Side-chain swaps in a minibinder against glutathione S-transferase

The target is glutathione S-transferase from Hyoscyamus muticus.

Target sequence: MGMKLHGPAMSPAVMRVIATLKEKDLDFELVPVNMQAGDHKKEPFITLNPFGQVPAFEDGDLKLFESRAITQYIAHTYADKGNQLLANDPKKMAIMSVWMEVESQKFDPVASKLTFEIVIKPMLGMVTDDAAVAENEEKLGKVLDVYESRLKDSKYLGGDSFTLADLHHAPAMNYLMGTKVKSLFDSRPHVSAWCADILARPAWSKAIEYKQ

Starting binder sequence: MEEFKKFVKDSANLTDSQLDLNMLMFAGSEPLEDLASAFENGDLDKEEMEEEVDKLLDYALKVAEEIFFGSR

In silico complex, binder last:
């Protein structure tokens, strides 16, 4: 009876949870979901996530969905294991929460669209929408300008230590670093160093082994 | 199945890597198995097969979209 994570490792949201488990040095089972057959849209999967999206997560009788809620559960419940991922007092936790919201609401939508158009579509032989790429590169640049300013005064987004606010970016950044979008990070010295720091973490290296 | 895969690759002008990924997006899907059977049985002419291949590729794109863009 252990932790089960449902979904394919190719998914950035699934990778977010895997990276968190590796930071905490926790064992888990990665359970396949046949998305090709639509299994995520029907029973039994929808009893784990009624929105029919991966990942879903189990820890004993606890069932969760939303990768960013799953990572917070893991970090709180297993705080005594592996690396710390949370701030240590309520005000620092509030700041960390601000930057987790920024990641999910400002960064992720543009980063996801860029990954799909630039990485995934060509791998399938499909045509990239150049107008969508240009639009989302401009939006991402504005987000990264805010990050560059923040990171001049803070080692990590949430403060002096690496937290979930930083970790949540890793799957998207890993995909984007192999594309022309890398230049948007490289042109911003503090963002560039921050991105390299996150992707160099041993836990991230272990997490990406699940993709192959 | 190898003759069917070659037909898909040629019809859609895919590299080997692109074909492999599209086939992965179809793995375990009923439409893939139905179309492969129709191809092997000669149930459809070339133009009809090409149209069905296009539908299968549109499905692959939708599956990929849910894995990468629609995950939470």
């Amino acid at each position: 009876m252990g932790m089960k994570l449902h979904g394919p490792a190719m998914s950035p949201a699934v990778m977010r949870v895997i990276a968190t488990l590796k930071e905490k040095d926790l064992d888990f089972e990665l359970v396949p979901v046949n998305m090709q057959a639509g299994d995520h849209k029907k029973e039994p999967f929808i009893t784990l996530n009624p929105f029919g999206q991966v990942p879903a997560f189990e820890d004993g009788d606890l069932k969760l969905f939303e990768s960013r809620a799953i990572t917070q559960y893991i970090a709180h419940t297993y705080a005594d294991k592996g690396n710390q991922l949370l701030a240590n007092d309520p005000k620092k936790m509030a700041i960390m929460s601000v930057w987790m919201e920024v990641e999910s609401q400002k960064f992720d939508p543009v980063a996801s669209k860029l990954t799909f158009e630039i990485v995934i579509k060509p791998m399938l032989g499909m045509v990239t929408d150049d107008a969508a790429v240009a639009e989302n590169e401009e939006k991402l640049g504005k987000v990264l300008d805010v990050y560059e300013s923040r990171l001049k005064d803070s080692k990590y987004l949430g403060g002096d230590s690496f937290t979930l606010a930083d970790l949540h970016h890793a799957p998207a950044m890993n995909y984007l670093m192999g594309t022309k979008v890398k230049s948007l990070f490289d042109s911003r010295p503090h963002v560039s160093a921050w991105c390299a720091d996150i992707l160099a973490r041993p836990a991230w290296s272990k997490a990406i082994e699940y993709k192959q | 199945m190898e003759e069917f895969k070659k037909f898909v690759k040629d019809s859609a002008n895919l590299t080997d890597s692109q074909l492999d990924l599209n086939m992965l997006m179809f793995a375990g899907s009923e439409p893939l198995e139905d179309l492969a059977s129709a191809f092997e049985n000669g149930d459809l002419d070339k133009e009809e097969m090409e149209e069905e291949v296009d539908k299968l590729l549109d499905y692959a794109l939708k599956v990929a979209e849910e894995i990468f863009f629609g995950s939470r």

All structures and binding changes described here are computed predictions, not measurements.

The first candidate, M25N+L57M, is predicted to impair binding relative to the starting binder. In helix 2, binder M25 only grazes target M10, Q36 and L124. N25 makes a backbone hydrogen bond to target Q36, but neighboring binder L24 loses its own, so the bond merely moves. Position 57, in helix 4, brushes target M126 either way. Neither swap can be blamed alone.

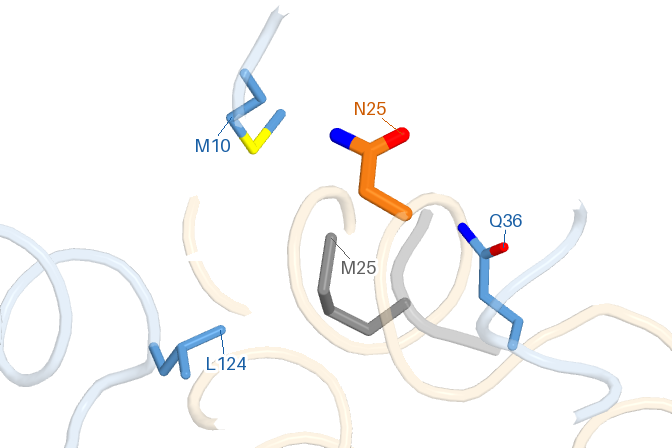
Binder M25N near target M10, Q36 and L124, with the old side chain gray, the new one orange and target residues blue. Throughout, dashed lines are the polar contacts of just the one model drawn; the discussion ignores those that don't recur across predictions.

M25Q, again on the starting binder, is also predicted to impair binding. Q25 rests against target M10 and makes a backbone hydrogen bond to target Q36, while binder L21 loses contact with target L124. One inference is that a polar amide suits this largely nonpolar spot less well than methionine does.

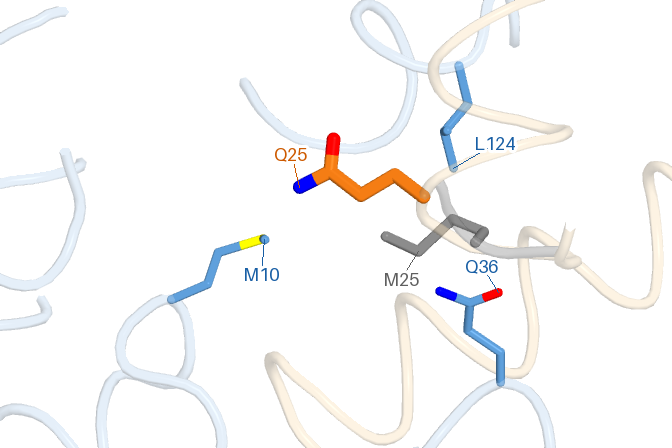
Binder M25Q with target M10, Q36 and L124.

With L21M+V63I, binding is predicted to stay about the same. In helix 2, binder M21 keeps the leucine's contacts with target M123 and L124 and also reaches M10. In helix 4, binder I63 lies against target Q36 as valine does. Both swaps preserve hydrophobic character, which may be why they are tolerated. The starting binder remains the running best.

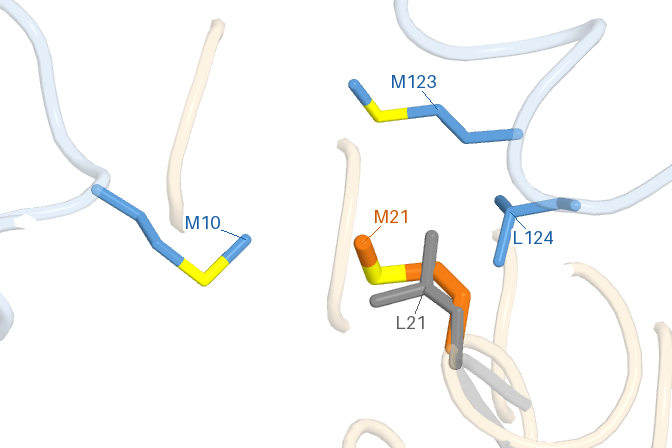
Binder L21M beside target M10, M123 and L124.

Y59K is predicted to impair binding severely. From helix 4, binder Y59 hydrogen-bonds to the backbone of target Q36, whereas lysine hardly reaches that residue. The lost bond may contribute, as may the exchange of a rigid aromatic ring for a flexible, positively charged chain.

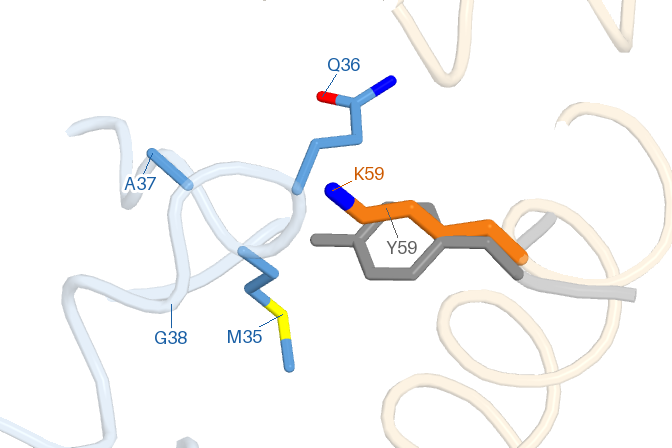
Binder Y59K alongside target M35, Q36, A37 and G38.

The candidate E65K is predicted to leave binding essentially unchanged and is not kept. Glutamate and lysine at this helix 4 position both lean on target F116. Since reversing the charge matters so little, the contact probably uses the nonpolar stem of the side chain.

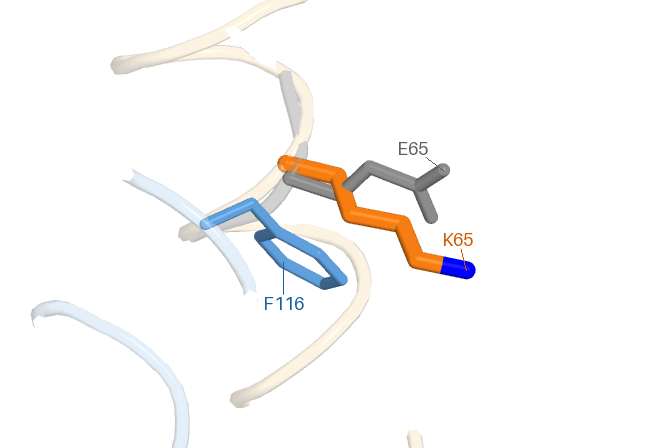
Binder E65K next to target F116.

The pair L21F+D58Q is predicted to improve binding and becomes the running best. Binder F21 meets target M123 and L124 just as leucine does, and binder N22 now also presses against L124. In helix 4, binder D58 has no stable partner, while Q58 lightly touches target M126. A broader ring may cover this hydrophobic patch better, and removing a nearby charge may help, but the two effects cannot be separated.

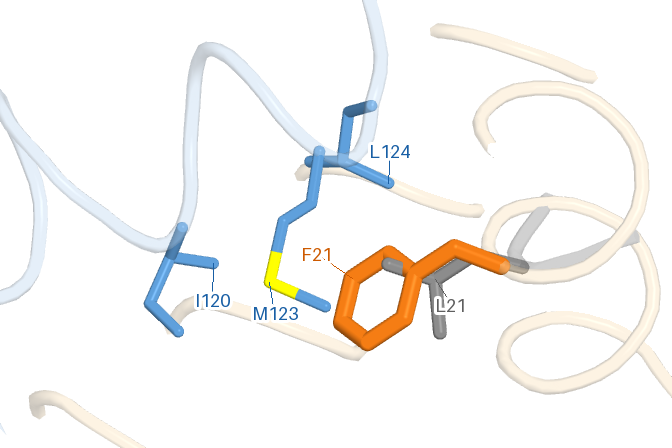
Binder L21F with target I120, M123 and L124.

On this new background, I67W is predicted to impair binding, though with some doubt. Binder I67, in helix 4, nestles against target M10, S11 and M35. Tryptophan retains S11, including the backbone hydrogen bond, and M35, but trades target M10 for P8 and Q36. Binder M25 also loses target M10, and binder L61 loses target M126, suggesting that the bulky ring disturbs the surrounding fit.

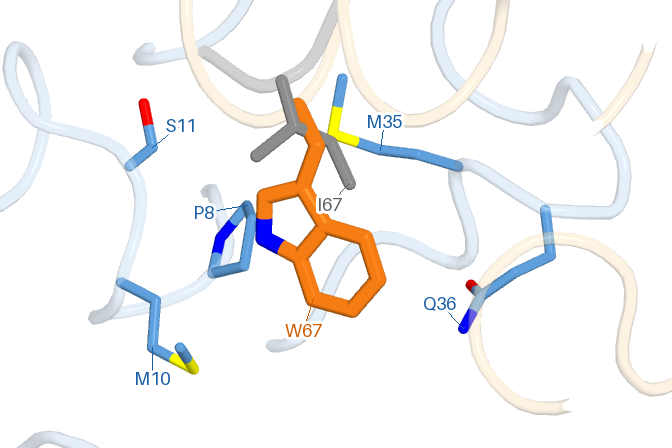
Binder I67W among target P8, M10, S11, M35 and Q36.

For S71F+R72H, little change in binding is predicted, so the running best stands. The binder's C-terminal tail nevertheless changes partners. S71 hydrogen-bonds to target S11 and touches V54, whereas F71 lies against target Q53. Binder R72 forms a salt bridge with target E66 and backbone hydrogen bonds with V54 and S67; H72 instead contacts target R68 and hydrogen-bonds to D108. These contacts, and relief of the like-charge pairing between binder R72 and target R68, may offset the losses.

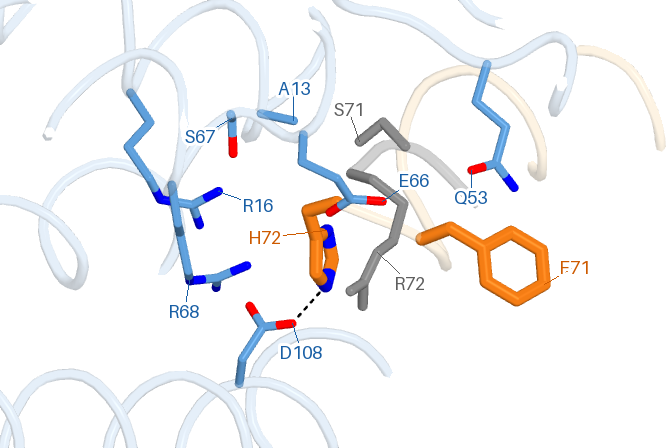
Binder S71F+R72H with target residues including Q53, E66, S67, R68 and D108.

L24E+F69V is predicted to improve binding, and both swaps are carried forward. In helix 2, binder E24 keeps the backbone hydrogen bond to target Q36 but gives up the leucine's contact with target M10. At the end of helix 4, binder F69 touches target S112 and K113, while the smaller V69 sits against F116, a plausible partner for a nonpolar side chain. This comparison alone cannot divide the credit.

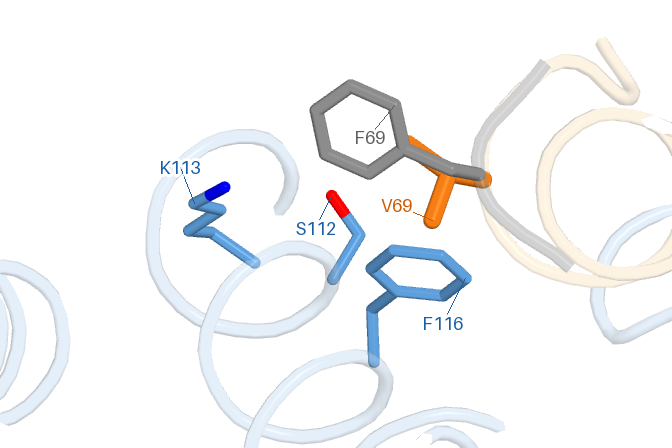
Binder F69V near target S112, K113 and F116.

Adding A27Y+R72H is predicted to impair binding. Binder position 27, in a loop, only skims target N34 and Q36 as either residue. Here binder H72 preserves the backbone bonds to target V54 and S67, but the salt bridge to target E66 becomes a hydrogen bond. Mostly neutral histidine may be a poorer partner for that acid, and it lacks the bond to target D108 seen with S71F+R72H. The tyrosine could also be responsible.

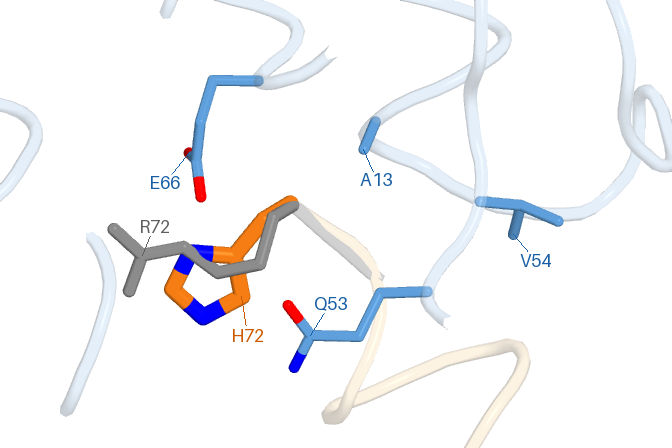
Binder R72H with target A13, Q53, V54 and E66.

The reversal E24L is predicted to impair binding. Leucine regains target M10 and keeps the backbone bond to target Q36, so the contacts do not explain the decline. Because binder V69 stays in place, this candidate does isolate a predicted preference for glutamate over leucine at position 24.

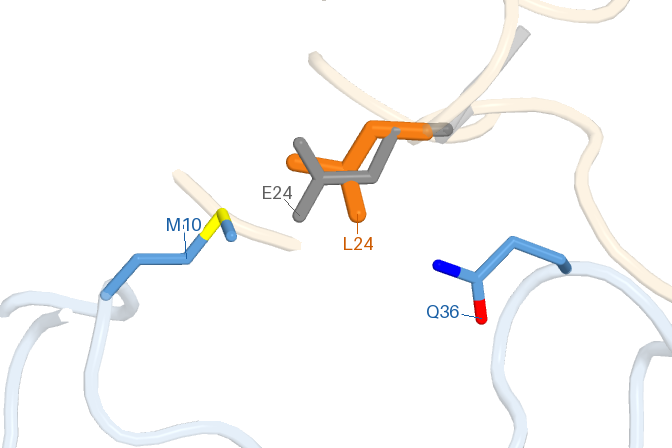
Binder E24L beside target M10 and Q36.

Q18K, in helix 2, is predicted to impair binding greatly. Binder Q18 hydrogen-bonds to the backbone of target P122 and fits against L124 and G125; lysine finds no lasting contact. The loss spreads along the helix: binder F21 leaves target M123 and L124, and binder N22 loses its bond to the L124 backbone. The glutamine appears to hold this whole stretch in position.

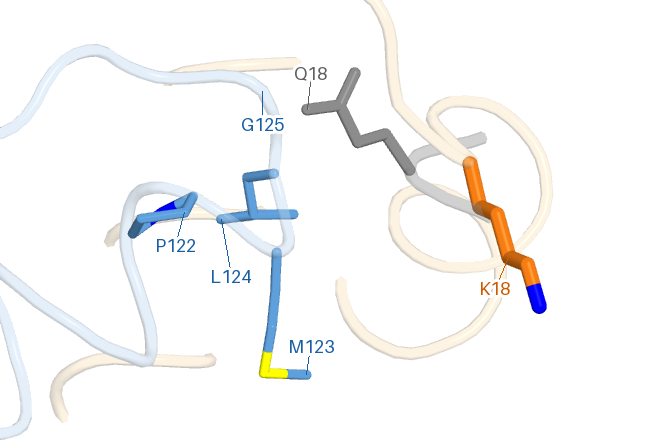
Binder Q18K with target P122, M123, L124 and G125.

Together, the swaps L14H+F26H are predicted to impair binding sharply. Binder L14, in a loop, grazes target L124 and G125. H14 gains a hydrogen bond to the L124 backbone, but binder Q18 and N22 stop packing against that residue. Position 26, in helix 2, stays in marginal contact with target Q36. Disturbed packing may outweigh the new bond, although either histidine could carry the cost.

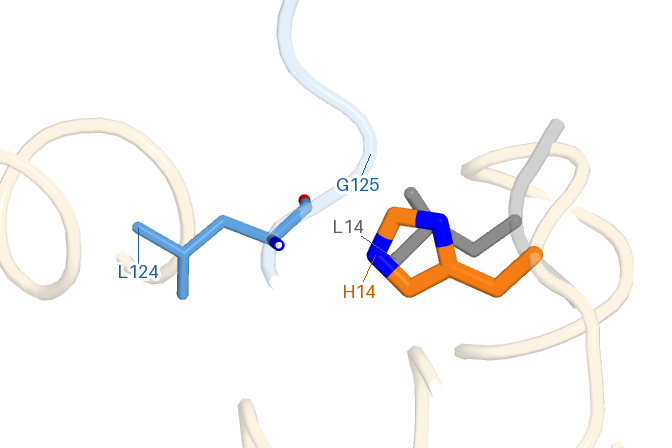
Binder L14H near target L124 and G125.

The single swap F26L is predicted to improve binding and joins the running best. Phenylalanine and leucine both only brush target Q36, and no contacts change elsewhere, so the interface offers no explanation. Leucine favors helices and might steady helix 2, but that is conjecture.

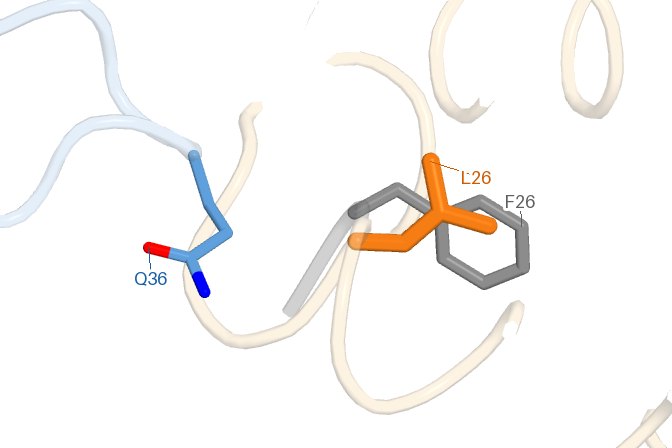
Binder F26L next to target Q36.

F21M+Y59F is predicted to impair binding slightly. Binder M21 still contacts target M123 and L124, while F59, lacking the hydroxyl, loses the hydrogen bond to the target Q36 backbone. Either swap may account for the small cost. Y59K loses the same bond with a far larger penalty, which suggests that keeping the ring or avoiding a positive charge matters more than the bond itself, although the backgrounds differ.

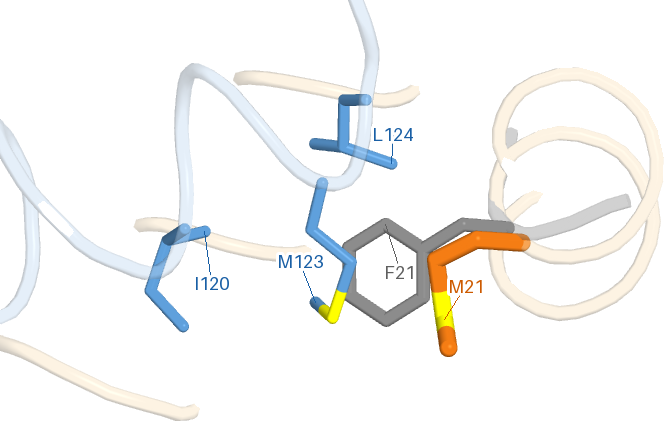
Binder F21M with target I120, M123 and L124.

The best design overall carries L21F+L24E+F26L+D58Q+F69V. It is predicted to bind far better than the starting binder, and its interface is modelled with confidence.

Final binder sequence: MEEFKKFVKDSANLTDSQLDFNMEMLAGSEPLEDLASAFENGDLDKEEMEEEVDKLLQYALKVAEEIFVGSR

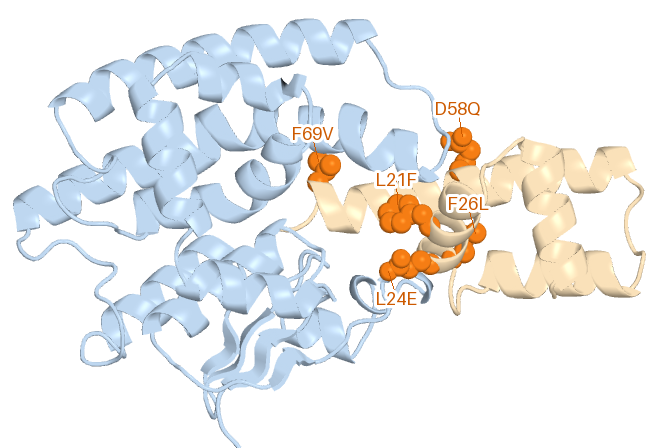
The final complex, with the target pale blue, the binder pale orange and side chains that differ from the start as orange spheres.

Against this target, the predictions favor an interface carried by helix 2, helix 4 and the tail. In helix 2, they favor the neutral amides Q18 and N22 bonding to the target backbone at P122 and L124, with a hydrophobic residue at 21, phenylalanine in the best design, covering target M123 and L124. They also prefer binder E24, M25 and L26 to the alternatives tried.

In helix 4, the favored pattern is an aromatic residue at 59, plausibly tyrosine for its bond to target Q36, and probably isoleucine over tryptophan at 67. Nonpolar binder L61 and V69 meet target F116, while position 65 accepts either charge. Binder F68 lies against target M10, I120 and Y175, and binder E66 pairs with target H40 and K41, though no swap tests either. In the tail, binder S71 bonds to target S11 and binder R72 pairs with target E66, with S71F+R72H a comparable alternative.

The predictions argue most strongly against lysine at binder positions 18 or 59 and the histidine pair at 14 and 26. They also disfavor polar amides at 25 and A27Y+R72H. An added contact is not enough reason to keep a swap, since several candidates gain one and are still predicted to bind less well.